# Binding a mixed polar and hydrophobic face of a DUF2283 protein

The target, a DUF2283 domain-containing protein from Methanobrevibacter, presents strands on which aromatic and aliphatic side chains lie beside acidic ones. A binder must cover the oily groups without leaving the carboxylates stripped of water and short of partners.

Target sequence: MKSKETMNIDYDHDHDILFVSLDDEVYKDYDYSEFLNDSVSIDFTKKNRPVGVEIANASKQFKTEKVNFHNILSGDINIKINKKTIMLTVSLLVEIRNGSIHLNPIKVEQDNLLNIPNIETNGVIA

Starting binder, 63 residues: DEEEEDEEILKSMIKDLRDKGIKITDEEIELLEDALKEYGLLFVTKVIRQKIITGKMDFKKRQ

Co-folded model of the target and the binder:
């Protein structure tokens, strides 16, 4: 059974940047980033532990309005790294006036050029 | 266009740092502006976050 890590989520409305991370006591060990594209990156410690995900132009990435990030009810993050690829999936449930909706999930893939060791990480936003 | 938006976002982020009482030098601002041009907004955001957490501005990019 794979454990899930609880992650924090922060949306910077003025800058349209979504940041998902482990607690500050863990994130302080941030060492490097892997940029999956110009708008999406994963943050790692020196020991190759994923500790954060950053998404610029978040409203465009999720194909939604900025206001829908005002109240994120839950989310799931999957990071899967194998020999050839790094894959990130982010799914969010957000509050709207008459209930909630699942935003279009983000799925982004990039070559594992840095040869980051194989790992599968599952995070939840509560 | 997009480059102008990124420059305005950086200016806004620098203002936010100052409003929080975090010291940032003119040299550090110039380095951030150069990094924005060379590596993009997402990279700069990470540099700023590290400054907040550690007090140091680190421009290391692994890829």
């Amino acid at each position: 059974m794979k454990s899930k890590e609880t992650m924090n989520i922060d949306y910077d409305h003025d800058h349209d940047i979504l940041f998902v991370s482990l607690d500050d006591e863990v994130y302080k060990d941030y060492d490097y980033s892997e940029f999956l594209n110009d708008s999406v990156s994963i943050d790692f410690t020196k020991k190759n532990r994923p500790v954060g995900v950053e998404i610029a132009n978040a409203s465009k990435q999720f194909k939604t309005e900025k206001v829908n990030f005002h109240n994120i009810l839950s989310g799931d993050i999957n990071i899967k790294i194998n020999k050839k690829t790094i894959m990130l999936t982010v799914s969010l449930l957000v509050e709207i006036r008459n209930g909630s909706i699942h935003l279009n999930p983000i799925k982004v893939e990039q070559d594992n050029l840095l040869n980051i060791p194989n790992i599968e990480t599952n995070g939840v936003i509560a | 266009d997009e480059e102008e938006e990124d420059e305005e976002i950086l200016k806004s982020m620098i203002k936010d740092l100052r409003d929080k009482g975090i010291k940032i030098t003119d040299e550090e601002i110039e380095l951030l502006e150069d990094a924005l041009k060379e590596y993009g907004l997402l990279f700069v955001t990470k540099v700023i976050r590290q400054k907040i957490i550690t007090g140091k501005m680190d421009f290391k990019k692994r890829q």

Every structure here is computed, and every effect on binding is a prediction rather than a measurement. Each variant is built on the best design so far, called the working design, and compared with it.

## Helix 3 and its surroundings

In the binder, changing G to P at position 40 and T to V at position 45 is predicted to be beneficial. The loop glycine has no lasting contact, whereas proline rests against target D38. On helix 3, T45 lies against target E54, while valine meets target I17 and F19. Replacing a hydroxyl with a methyl plausibly suits that hydrophobic patch, and proline may stiffen the loop. Both substitutions enter the working design.

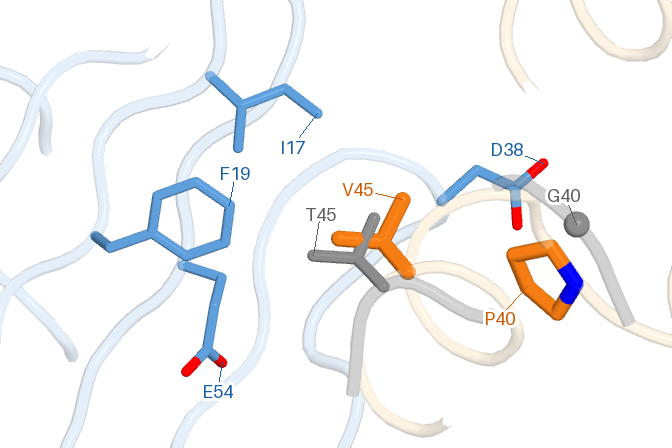
T to V at position 45 and G to P at position 40 near target I17, F19, D38 and E54, with old side chains gray, new ones orange and target residues blue. Here and below, any dashes link polar atoms that lie close in one sampled model; only those that persist from model to model count as bonds in the text.

The next variant pairs S to Q at position 12 with K to N at position 46, and is predicted to be strongly deleterious. In the working design, binder S12 hydrogen-bonds to target H15, and binder K46 forms salt bridges with target D43 and E54. The variant cannot be placed reliably, but a short, uncharged asparagine would be a poor partner for those acids.

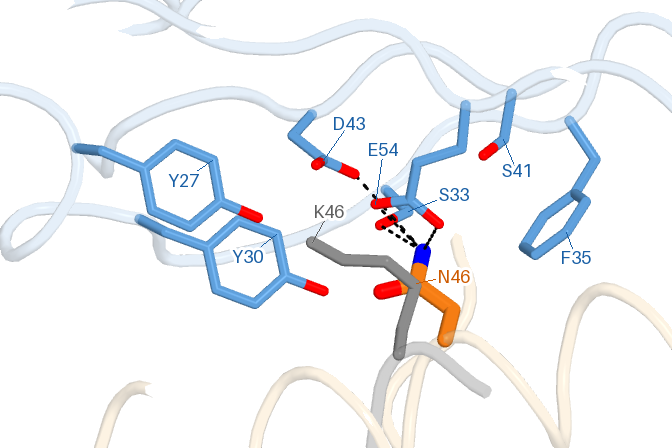
K to N at position 46, with target S33, S41, D43 and E54.

Substituting I to R at position 9 and F to L at position 43 is predicted to be deleterious. The original side chains lie against target H15 and F35, respectively. With the new binding geometry uncertain, neither substitution can be singled out.

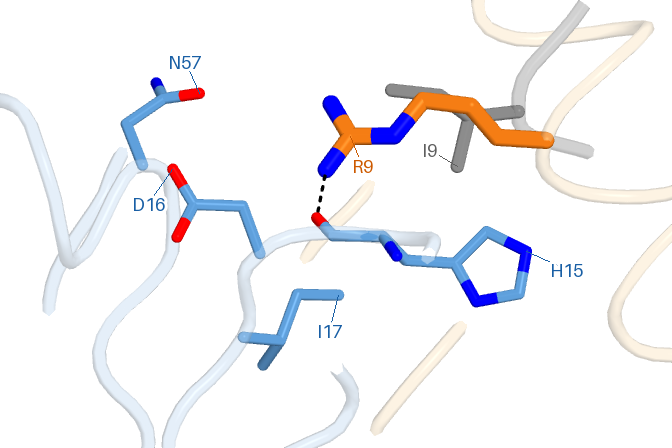
I to R at position 9, near target H15, D16, I17 and N57.

Together, E to Q at position 2 and I to K at position 53 are predicted to be beneficial. Binder Q2 only grazes target N57 and K60, where glutamate had no stable contact. K53 gives up isoleucine's contact with target Y27 and finds no regular partner. The contacts explain little, though a less negative binder may suit this acidic site. Both substitutions are kept.

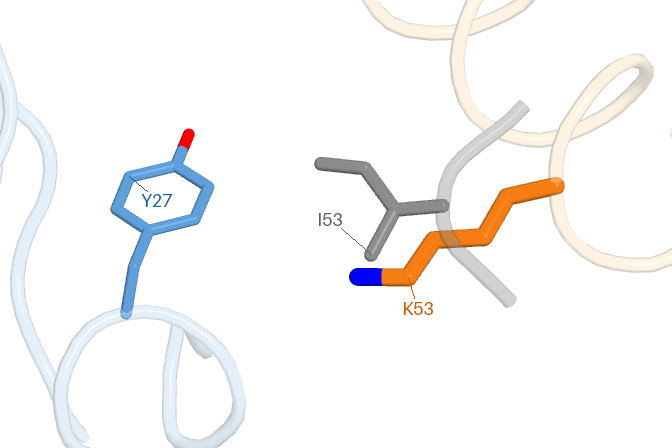
I to K at position 53, beside target Y27.

## Side chains facing the target's strands

A variant with F to L at position 43 and V to F at position 45 is predicted to be strongly deleterious. Leucine still touches target F35, but the new ring at 45 meets target H15 and I17 instead of I17 and F19. Binder K46 also loses its hydrogen bond to target S33 and its salt bridge with target E54. The larger ring may displace the helix, although the leucine could contribute too.

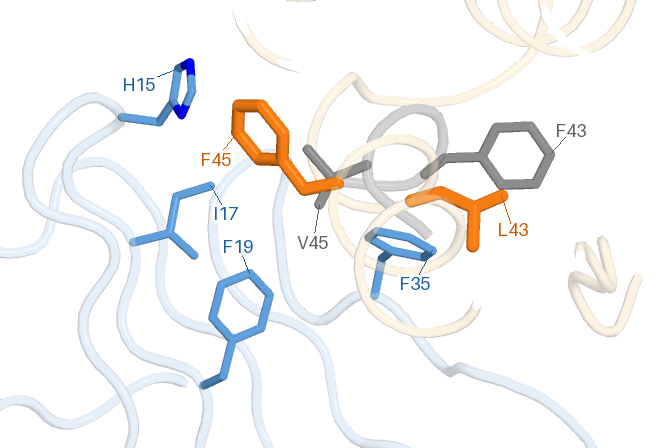
V to F at position 45 and F to L at position 43, with target H15, I17, F19 and F35.

For M to F at position 13 with F to Q at position 43, the predicted effect is markedly deleterious. Binder F13 keeps methionine's contact with target H15 and also reaches target I17, which binder V45 no longer touches. Q43 stays against target F35, where a polar amide is probably a poorer match than a hydrophobic group.

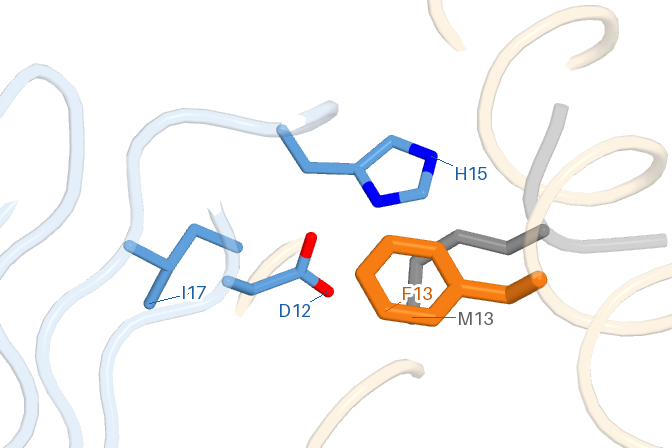
M to F at position 13, near target D12, H15 and I17.

Combining S to R at position 12, F to W at position 43 and R to W at position 49 is predicted to be highly deleterious. All three positions touch the target, at H15, F35 and F19 respectively. No dependable binding mode emerges, perhaps because the bulkier side chains crowd the interface.

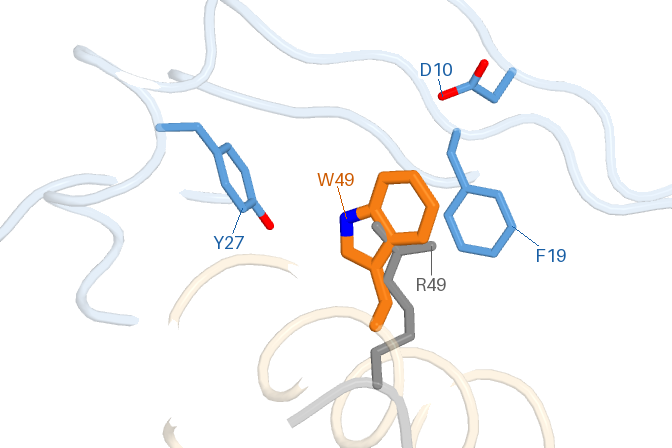
R to W at position 49, with target D10, F19 and Y27.

Changing K to R at position 46 and R to P at position 49 is predicted to be severely deleterious. Binder K46 hydrogen-bonds to target S33 and S41 besides pairing with the acids, and binder R49 lies on target F19. The variant's placement is unresolved. Arginine preserves the charge at 46, but proline tends to break helices, so this result says little about arginine alone.

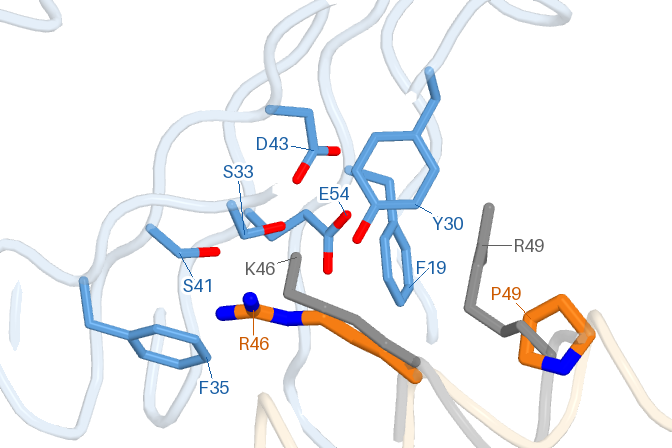
K to R at position 46 and R to P at position 49, overlaid on the earlier design's pose near target F19, S33, D43 and E54.

The pair P to K at position 40 and K to N at position 46 is predicted to be deleterious. Binder K40 gains a salt bridge with target D38 but lacks proline's contact with target F35. N46 still hydrogen-bonds to target S33, yet loses the bond to target S41 and the salt bridges with D43 and E54. New ion pairs, including binder K53 with target D24, apparently do not compensate.

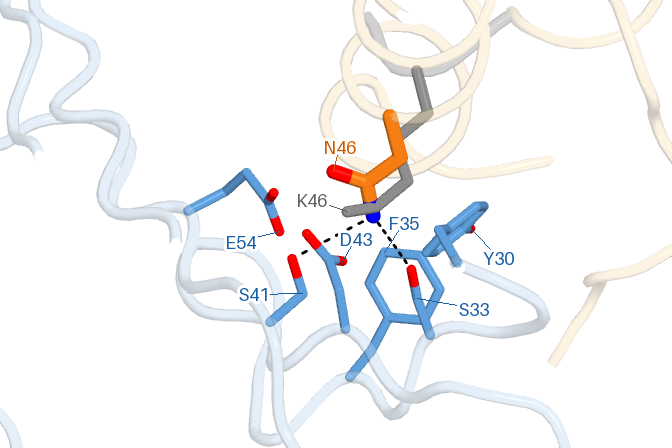
K to N at position 46, among target S33, F35, S41, D43 and E54.

## The binder's loops and the patch around target F35

With E to F at position 5 and P to D at position 40, the prediction is strongly deleterious. The first substitution removes a salt bridge with target K60. The second puts a negative charge where proline touches target F35 and D38. Repulsion from D38 is plausible, though the modelled complex is too uncertain to show it.

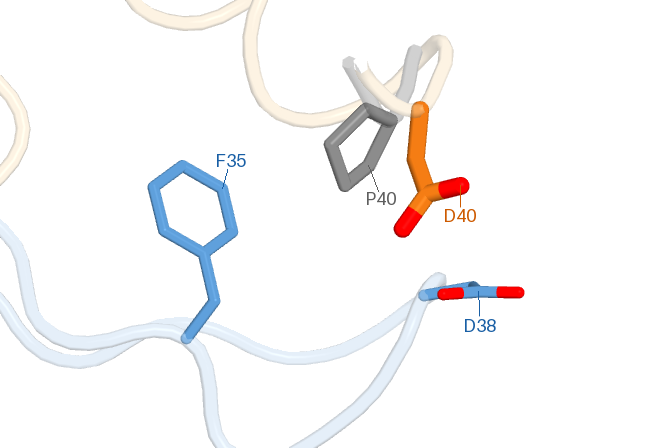
P to D at position 40, beside target F35 and D38.

A variant carrying F to V at position 43, T to N at position 54 and R to P at position 62 is predicted to be beneficial. Valine maintains the contact with target F35, so an aromatic ring is not required there. Binder position 54 has no persistent contact before or after. P62 gives up arginine's contact with target Y32 and just brushes target F35. These contacts do not explain the gain, and all three substitutions go forward.

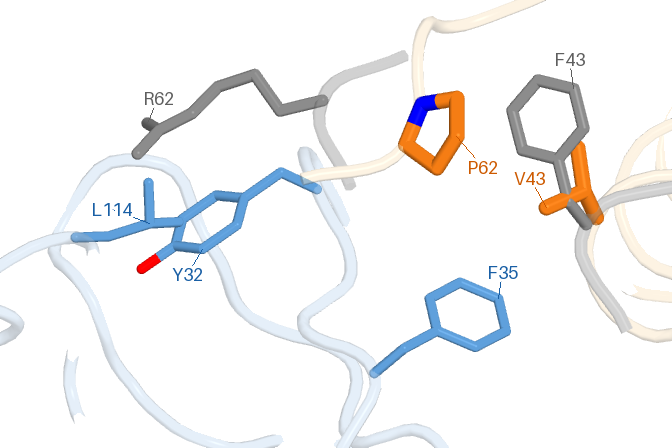
R to P at position 62 and F to V at position 43, with target Y32, F35 and L114.

Introducing P to N at position 40, L to D at position 42 and Q to S at position 63 is predicted to be strongly deleterious. Binder P40 touches target F35 and D38, and Q63 touches target L114. Binder L42 nestles among target F35, S39, V40, E54 and A56. The variant has no trustworthy pose, but burying aspartate among hydrophobic groups and beside a glutamate should be costly.

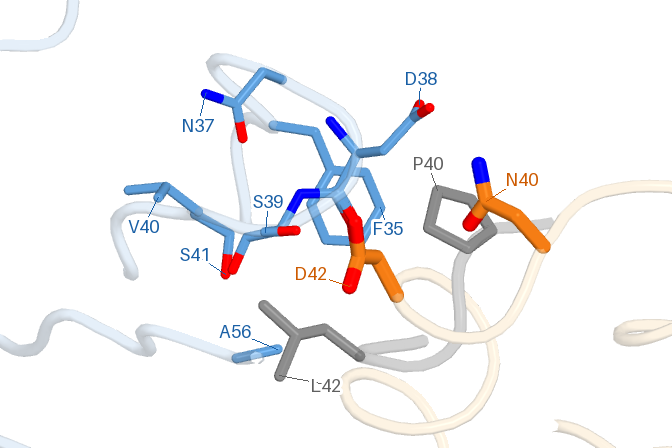
L to D at position 42 and P to N at position 40, near target F35, D38, V40 and A56.

## Helix 1 and the pocket around binder position 42

The substitutions S to L at position 12, D to K at position 16 and L to Y at position 42 are together predicted to be highly deleterious. Lysine could relieve the repulsion between binder D16 and target D14. However, L12 cannot make serine's side-chain hydrogen bond to target H15, and tyrosine may be too large for leucine's pocket. These remain inferences, since the variant does not dock convincingly.

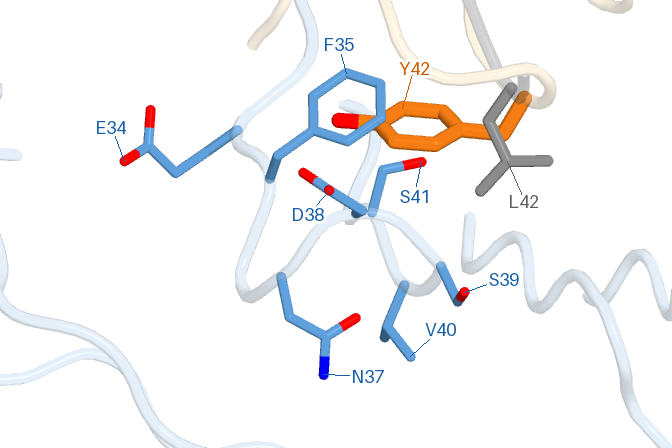
L to Y at position 42, overlaid on the earlier design's pose near target F35, S39, V40 and S41.

Pairing D to L at position 16 with L to E at position 42 is predicted to be severely deleterious. The charge near target D14 is removed, but another appears in the pocket beside target F35 and E54. Again the pose is uncertain. Every replacement of binder L42 accompanies a large predicted loss, suggesting a need for leucine's size and hydrophobicity, though none is tested alone.

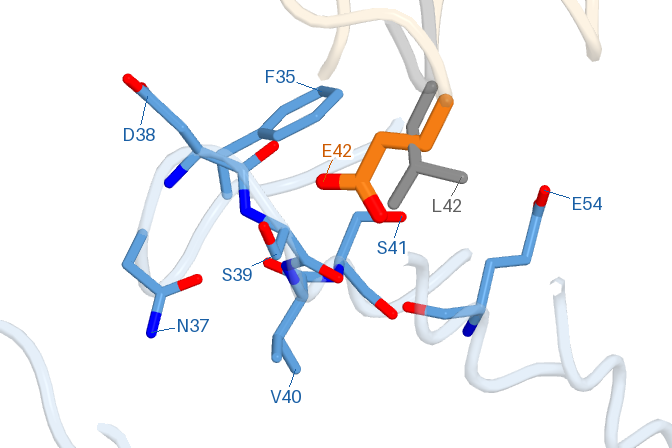
L to E at position 42, overlaid on the earlier design's pose near target F35, V40, S41 and E54.

## Positions in and around the binder's helices

Changing K to Y at position 11, V to A at position 47 and I to L at position 48 is predicted to be beneficial. None of these positions holds a contact with the target before or after. Elsewhere, binder K53 gains a salt bridge with target D24, and binder K60 settles against target Y30 and D31. Binder L42 leaves target S39, while K46 loses its contact with target F35 and its hydrogen bond to target S33. The effect may be indirect, through repacking of the helices. All three are retained.

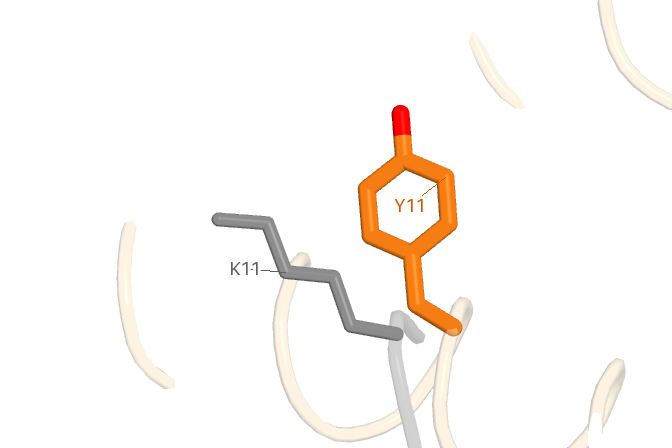
K to Y at position 11, with no target residue close enough to draw.

For M to I at position 13 with I to V at position 29, the predicted outcome is strongly deleterious. Binder M13 lies against target H15, whereas I29 on helix 2 has no stable target contact. The new complex is poorly defined. Branched isoleucine may fit less well than flexible methionine, or the smaller valine may loosen the fold.

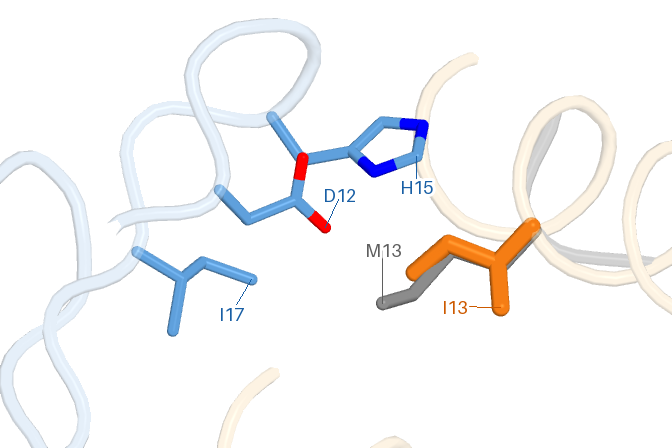
M to I at position 13, overlaid on the earlier design's pose near target D12, H15 and I17.

## What this surface asks of a binder

The best design is the one that adds Y11, A47 and L48 to the earlier retained substitutions. Its predicted binding is far better than the starting design's, and its interface is modelled with confidence.

Final binder: DQEEEDEEILYSMIKDLRDKGIKITDEEIELLEDALKEYPLLVVVKALRQKIKNGKMDFKKPQ

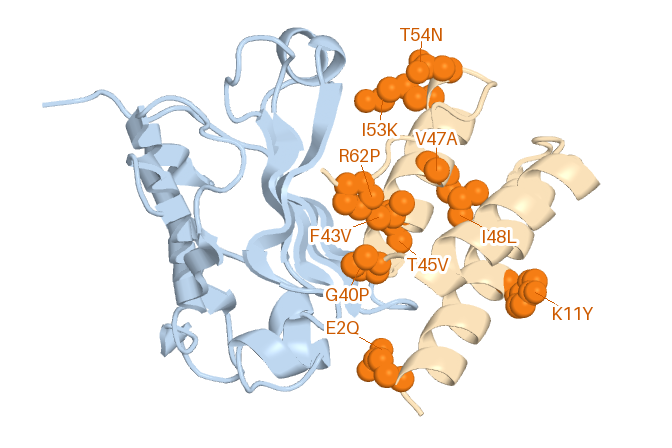
The final complex, with the target pale blue, the binder pale orange and side chains that differ from the start as orange spheres.

Because the substitutions come in groups, preferences at single positions are inferences. On binder helix 3, the predictions favor compact hydrophobic side chains: L42 against target F35 and A56, V43 against F35 and V45 against I17. Binder P40 rests on target F35 and D38 from the preceding loop. They also favor positive residues facing the acids, chiefly binder K46 with target D43 and E54, supported by R49 with E54 and K53 with D24. On helix 1, they favor keeping I9, the small hydrogen-bonding S12 and the flexible M13 around target H15.

The predictions argue against acids at binder positions 40 and 42, bulkier rings at 13, 42, 43, 45 and 49, losing the charge at 46, and proline within helix 3.